Scientist: An arginine near the end of the target chain lies against two of the binder's loops. The target is an SMI1/KNR4 family protein from Agromyces, possibly a single domain, and the binder is a nanobody.

The target sequence is MNDEQSRSDGVAWAVLLERPELSTRPAATDAEVIAAEVELATSFPPQLRQLYLHTDGVFDRSGLWHVIWPLGDLLERNSGSAGERGAIAFGDDGTGNPFCVHRDGTVSYWSEIDAEHTFLSPDLTSFWTAWLRDDLPPH

The starting nanobody, numbered sequentially rather than by an antibody scheme, is EVQLVESGGGLVQAGGSLRLSCVASGITISGNIMAWYRQPPGNERDWVATIFEDSTSYADSVKGRFTVSRDNAKNTLYLQMNSLEPEDTATYYCWDYVHNIWGQGTLVTVSS

Co-folded model of the target and the binder:
């Protein structure tokens, strides 16, 4: 069951990231993903793990920041008391407020000023599809 | 209700070609991640090809021989299968990733 879902998510990521207009970094290795999980003392939700096995970061359309952070930046941004309790911050919209994925796979926007999550998507592949289309809900 | 209906399967000799169709209703396929899978007799379902907008991806076993495409006006997904081998014998299913909906399948038999 989990292997079938992971393969399905990998199938989706392959086509969602194989686009000539995207600036993507090479995939992380399985060992690098495991090391990140160990350092954060948490397992990545399956779609996040599959994402990093397809890319170690994606630049925004402008090329000015990573909309999906490389694992090194993810580790730094989730360390200490600044991290997101119960959720892993994995990228941002260029304002410094992060996108987060929760244990249940849902994706949210975190407002530093309001200290709260706003729902964006039921899962990470849906989130990325919406981002590609410039269709994310207001946040 | 979302429905996917495959057609175009049949008996073909090795080296031959077939084109499978998958007609969708209840969704517009142009915005969805769509894929073809196949299930050889007595085996698990294997991924074949995926399409999203203009992006495609293929299993290594079919690269260069199979082409996934779609016709948005007809809301139809296609699989063009060339240079068929007996190992391509399977029931072929189309699949909608977002809704996790499968068609009923179409049987392809490749004889040597």
């Amino acid at each position: 069951m989990n292997d079938e879902q992971s393969r399905s998510d990998g199938v989706a990521w392959a086509v969602l990231l194989e686009r000539p207009e995207l600036s993507t970094r090479p995939a992380a290795t399985d060992a690098e993903v495991i090391a990140a999980e160990v350092e954060l003392a948490t397992s990545f939700p399956p779609q996040l793990r599959q994402l990093y096995l397809h890319t170690d970061g994606v630049f925004d359309r402008s090329g000015l920041w990573h909309v999906i952070w490389p694992l090194g930046d993810l580790l730094e941004r989730n360390s200490g008391s600044a991290g997101e309790r119960g959720a892993i911050a994995f990228g941002d919209d260029g304002t410094g407020n992060p996108f987060c994925v929760h244990r249940d796979g849902t994706v949210s926007y975190w407002s530093e000023i309001d200290a709260e999550h706003t729902f964006l998507s039921p899962d990470l592949t849906s989130f990325w599809t919406a981002w590609l289309r410039d269709d994310l809900p207001p946040h | 209700e979302v429905q996917l209906v495959e057609s175009g399967g049949g008996l073909v000799q090795a080296g031959g070609s077939l084109r499978l169709s998958c007609v969708a209703s209840g969704i517009t396929i142009s915005g969805n991640i769509m894929a073809w899978y196949r299930q050889p007799p007595g085996n698990e379902r294997d991924w074949v090809a995926t399409i999203f907008e203009d992006s495609t991806s293929y299993a290594d076993s079919v690269k260069g021989r199979f082409t996934v495409s779609r016709d948005n006006a007809k809301n139809t997904l296609y699989l063009q299968m060339n240079s068929l081998e007996p190992e391509d014998t399977a029931t072929y299913y189309c699949w909608d990733y977002v809704h996790n909906i499968w068609g009923q399948g179409t049987l392809v038999t490749v004889s040597s």

What surrounds that arginine?

Colleague: It is R133, on a mostly helical surface. Target V11, A12, V15 and L16 form a nonpolar patch, with E18 and R19 at one edge and D9, Q47 and T125 at another. Every structure and outcome here is a computational prediction, with no experimental measurement behind it.

Scientist: Binder S55, in CDR2, hydrogen-bonds to the backbone of target E18. Does S55L weaken binding?

Colleague: Yes, the mutant is predicted to be weaker. Leucine rests against target R19 but has no hydroxyl for that bond, and the new packing apparently falls short in this setting.

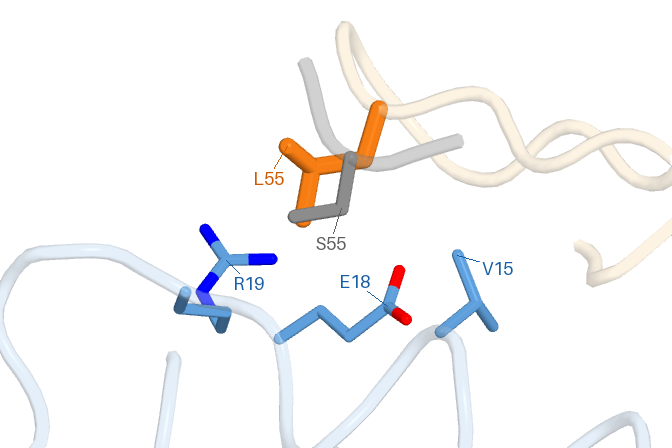
S55L near target V15, E18 and R19, with the old side chain gray, the new one orange and target residues blue. The close-ups each come from a single predicted structure, whose polar contacts are dashed; a bond that most other predictions lack is treated as absent in the text.

Scientist: Binder E53, also in CDR2, forms salt bridges with target R19 and R133. Is E53G likely to be stickier?

Colleague: No, it is predicted to be far less sticky, with no reliable bound structure. Glycine probably leaves the arginines without their negative partner.

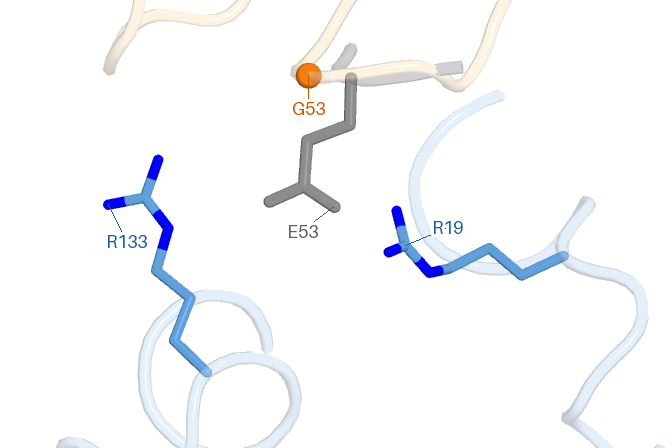
E53G with target R19 and R133.

Scientist: How does E53Q, at the same bridging position, fare against the running best?

Colleague: Far worse in the model, which cannot place it confidently. Glutamine keeps glutamate's size but is neutral, suggesting that the charge matters.

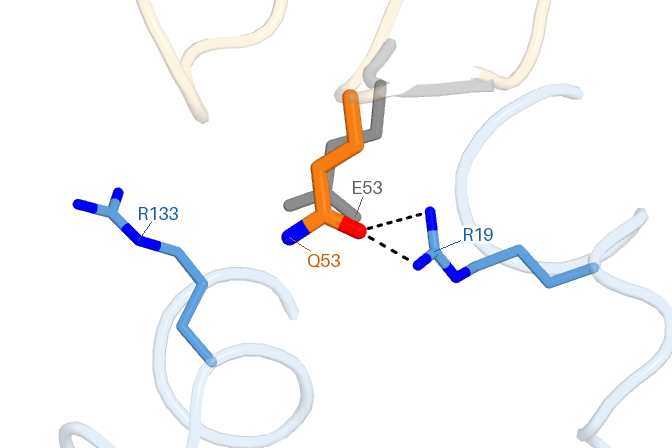
E53Q beside target R19 and R133.

Scientist: In CDR1, binder N32 grazes target R133, and I33 packs against A12 and L16. Is binding worse or better with N32Y and I33L?

Colleague: Much worse, by prediction, and the binding geometry is uncertain. Tyrosine's bulk or leucine's different branching could spoil the fit, but the pair doesn't reveal which.

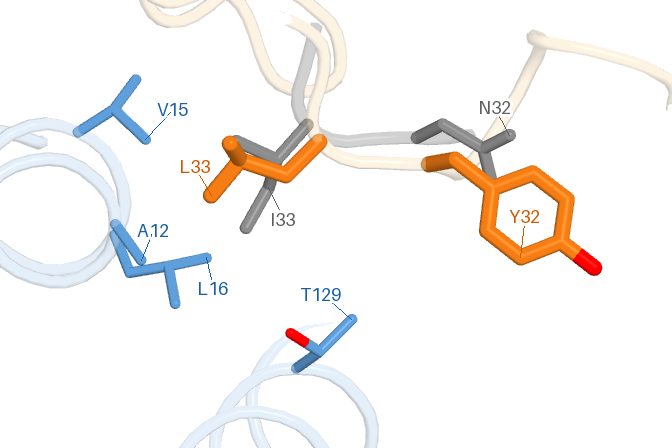
N32Y and I33L with target A12, V15, L16 and T129.

Scientist: Binder Y97, in CDR3, lies against target S8, A12 and T125 and hydrogen-bonds to D9, Q47 and T125. Does Y97E, together with S55R beside E18, weaken binding?

Colleague: Yes, greatly in the prediction, with no dependable placement. Glutamate might be repelled by target D9 and arginine by R19, so either could be responsible.

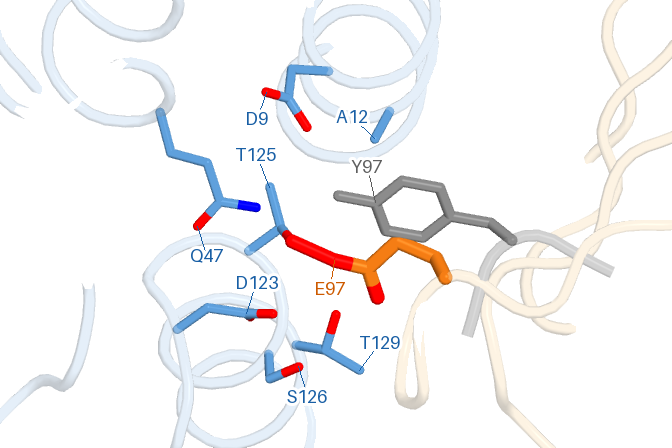
Y97E among target residues including D9, Q47 and T125.

Scientist: Is S55T, replacing the serine that bonds to E18's backbone, likely to be stickier?

Colleague: No, predicted binding is about unchanged, so the running best keeps serine. Threonine packs against target V15 and E18, which may offset losing the hydrogen bond.

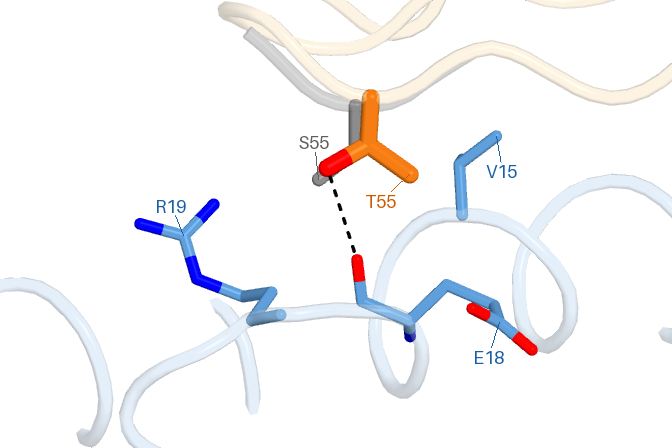
S55T with target V15, E18 and R19.

Scientist: Binder I51 and T56, in CDR2, only brush target V15. How does the mutant with I51N and T56P fare?

Colleague: It is predicted to fare far worse, without a convincing complex. Such faint contacts don't explain that, though either mutation might distort CDR2 itself.

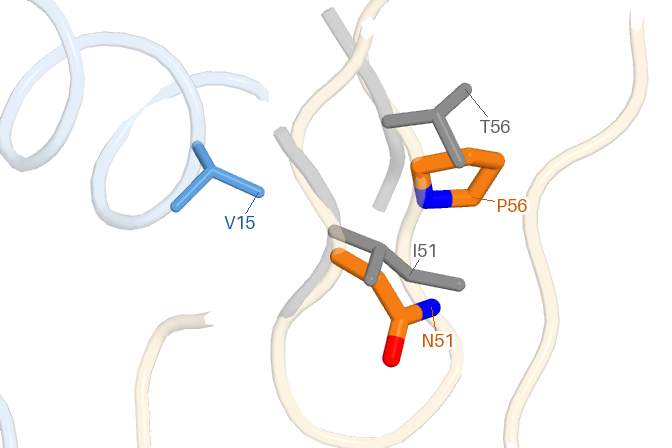
I51N and T56P near target V15.

Scientist: Binder F52, in CDR2, packs against target V15, L16, T129 and R133. Is binding worse or better with F52N plus Y97M, which replaces the tyrosine bonded to D9, Q47 and T125?

Colleague: Far worse, as computed, and no arrangement is trustworthy. Both aromatic rings go, along with the tyrosine hydroxyl, and their contributions can't be separated.

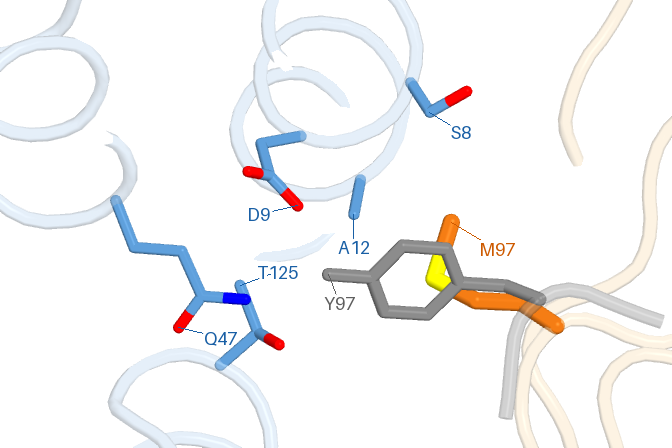
Y97M, laid onto the earlier design's pose, with target S8, D9, A12, Q47 and T125.

Scientist: Binder G31, in CDR1, makes a backbone hydrogen bond to target R133, while T50, in CDR2, sits on V11 and V15. Do G31N and T50R weaken binding?

Colleague: Yes, a large loss is predicted, with no settled pose. A long, charged arginine seems ill suited to those valines, although G31N may contribute.

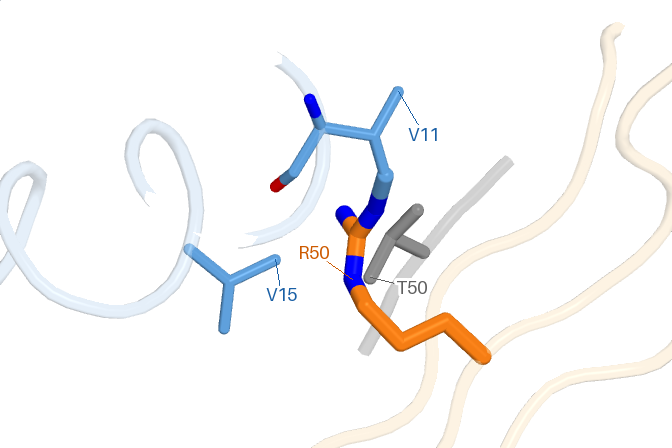
T50R with target V11 and V15.

Scientist: Is E53Y, at the glutamate linking R19 and R133, likely to be stickier?

Colleague: No, likely far less sticky, and the model finds no clear placement. An aromatic ring can stack on arginine, but here it seemingly cannot replace a negative charge.

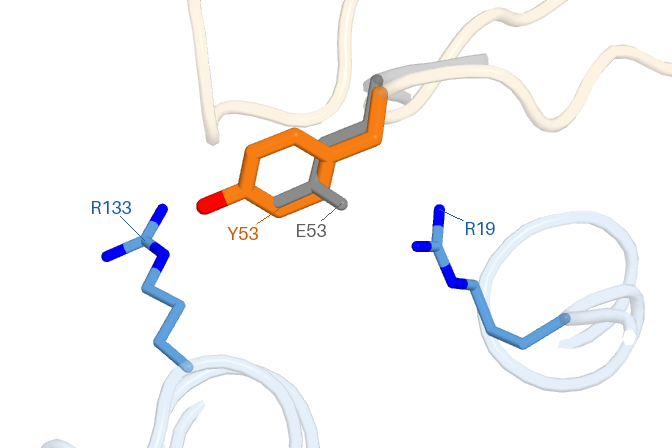
E53Y near target R19 and R133.

Scientist: G31D alters the glycine bonded to R133, and H99N alters a CDR3 residue with no lasting target contact. How does this pair fare?

Colleague: It is predicted to fare better, and both mutations enter the running best. D31 keeps the backbone bond, and N99 still has no steady partner. Extra negative charge near R133 may help, but the contacts don't explain the gain, and neither mutation is tested alone.

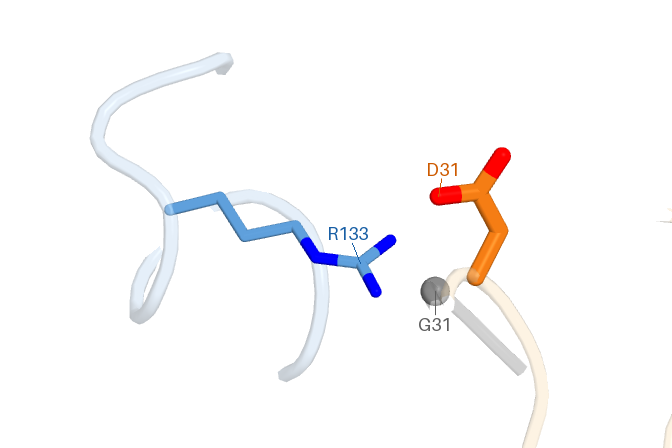
G31D beside target R133.

Scientist: Is binding worse or better with T50P, where threonine rests on V11 and V15?

Colleague: Better in the prediction, so it is carried forward. Proline touches the same valines. Its compact, nonpolar ring may suit them better than a hydroxyl-bearing side chain, or it may stiffen the start of CDR2.

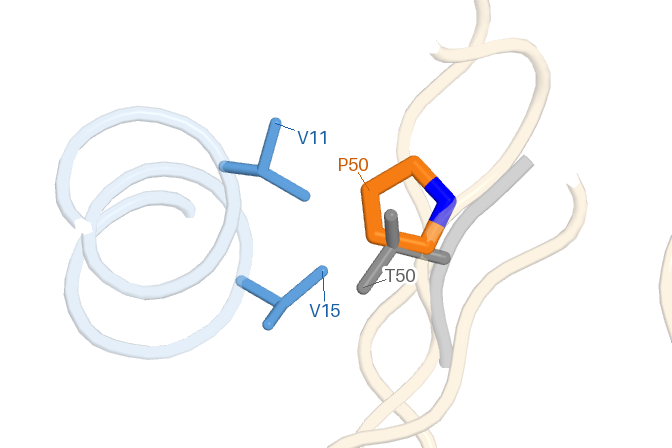
T50P against target V11 and V15.

Scientist: Does E53R, in place of the glutamate paired with R19 and R133, make a weaker binder?

Colleague: Yes, far weaker by prediction. The new arginine packs against target R133 but brings positive charge close to R19. Binder F52 also loses touch with R133, and Y97 with S8, so repulsion may unsettle the wider interface.

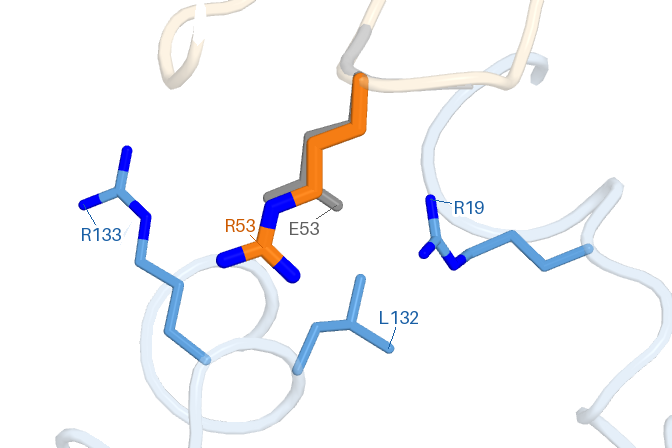
E53R with target R19, L132 and R133.

Scientist: Binder I33 still covers A12 and L16, and Y97 still bonds to D9, Q47 and T125. Are I33V and Y97R likely to add stickiness?

Colleague: No, the mutant is expected to be far less sticky, and its placement is unresolved. Valine has less reach, while arginine, though opposite in charge to D9, lacks tyrosine's shape. Either could matter.

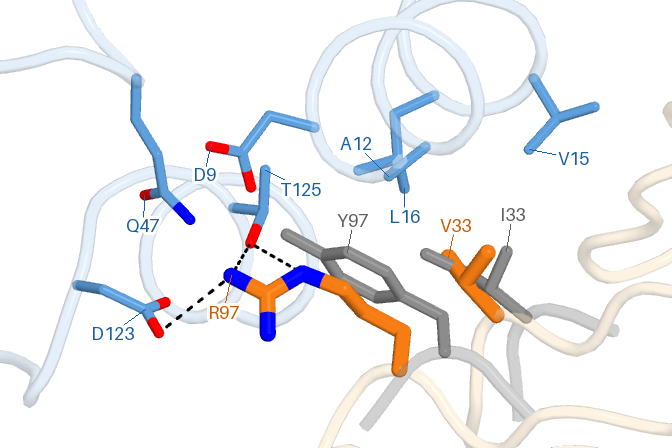
I33V and Y97R with target residues including D9, A12, L16 and Q47.

Scientist: How does Y97F at that same tyrosine fare, combined with T56G at the threonine skimming V15?

Colleague: Far worse in the model, with no credible docking. Phenylalanine keeps the ring but drops the hydroxyl, hinting that its hydrogen bonds matter. However, glycine could also loosen CDR2.

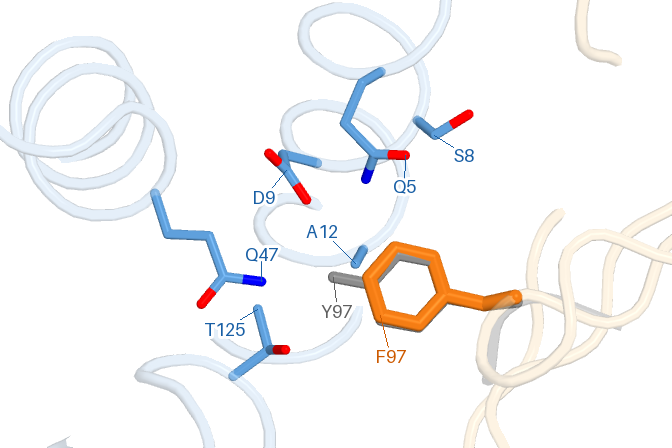
Y97F with target residues including D9, Q47 and T125.

Scientist: Is binding worse or better with I33G alone, at the isoleucine on A12 and L16?

Colleague: Predicted binding is much worse, and the pose is uncertain. Removing the side chain probably leaves a gap over the nonpolar patch and makes CDR1 more flexible.

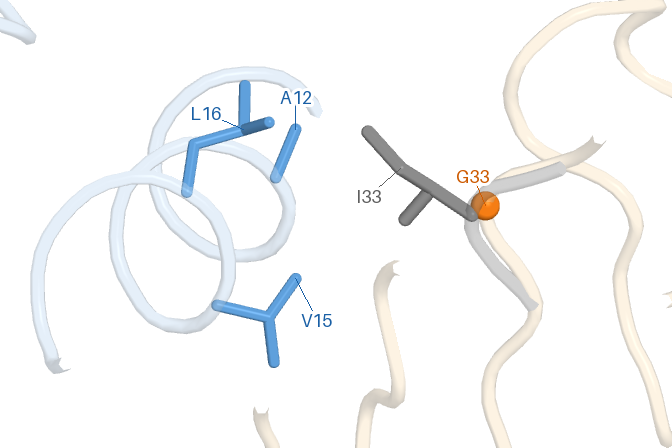
I33G, laid onto the earlier design's pose, with target A12, V15 and L16.

Scientist: Binder S30, in CDR1, just reaches target R133, and P50 lies on V11 and V15. Do S30L and P50K weaken binding?

Colleague: Yes, sharply in the prediction, with no well-defined complex. Like arginine earlier, lysine would crowd a charge against the valines, but again a second mutation clouds the cause.

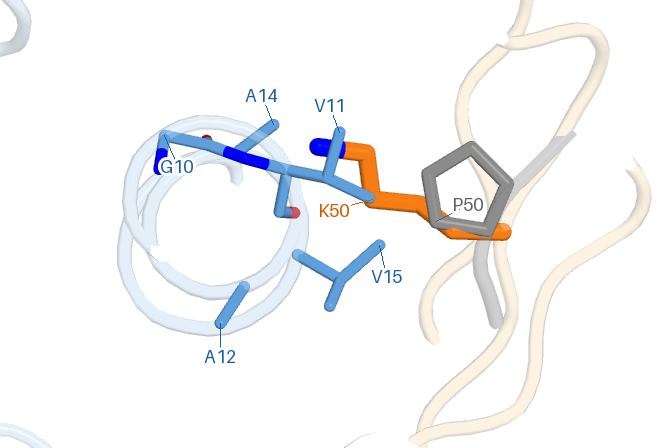
P50K, laid onto the earlier design's pose, with target residues including V11 and V15.

Scientist: Binder E53 bridges R19 and R133, while S55 now touches V15 and bonds to the backbones of V15 and E18. Are E53D and S55L together likely to be stickier?

Colleague: Yes, they are predicted to be stickier, and both are kept. D53 holds only the salt bridge to R133, and L55 packs against L16, E18 and R19. Elsewhere, binder S30 gains a backbone bond to R133, S57 meets V15, and F52 trades V15 for L132.

S55L alone was predicted to hurt the starting design, so context appears to matter. The shorter aspartate may free R19 for leucine, but E53D is never tested alone, and the running best has changed in between.

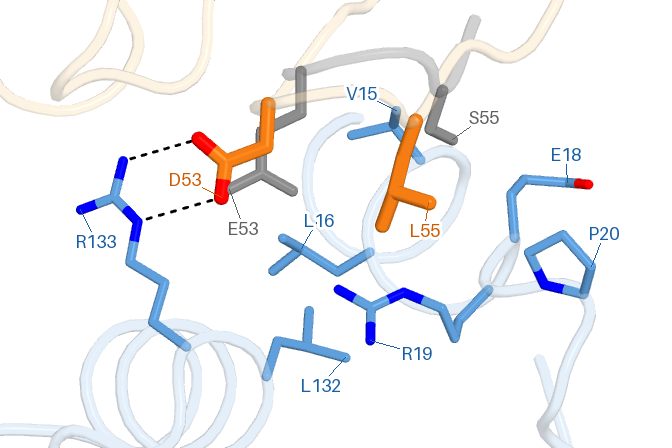
E53D and S55L with target residues including L16, E18, R19 and R133.

Scientist: Which design is best overall?

Colleague: That one, carrying G31D, T50P, E53D, S55L and H99N. It has a confidently modelled interface and is predicted to bind far better than the start.

Its sequence is EVQLVESGGGLVQAGGSLRLSCVASGITISDNIMAWYRQPPGNERDWVAPIFDDLTSYADSVKGRFTVSRDNAKNTLYLQMNSLEPEDTATYYCWDYVNNIWGQGTLVTVSS

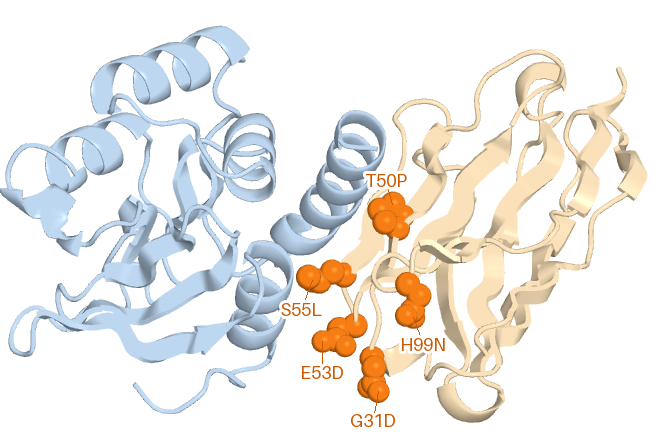
The final complex, with the target pale blue, the binder pale orange and side chains that differ from the start as orange spheres.

Scientist: What does this target want from a binder?

Colleague: The predictions favor an acidic residue at binder position 53, facing target R133. They favor nonpolar cover for the helical patch, with I33 on A12 and L16, a compact proline at 50 on V11 and V15, and framework W47 and CDR3 W95 on V11. Leucine at 55 is favored in the design with D53. Binder F52 against L16 and R133, and Y97 bonding to D9, Q47 and T125, look worth keeping, although they are only ever changed in pairs of mutations.

The predictions argue against neutral or positive residues at 53, against stripping the side chain from 33 and, less certainly, against long, charged side chains at 50.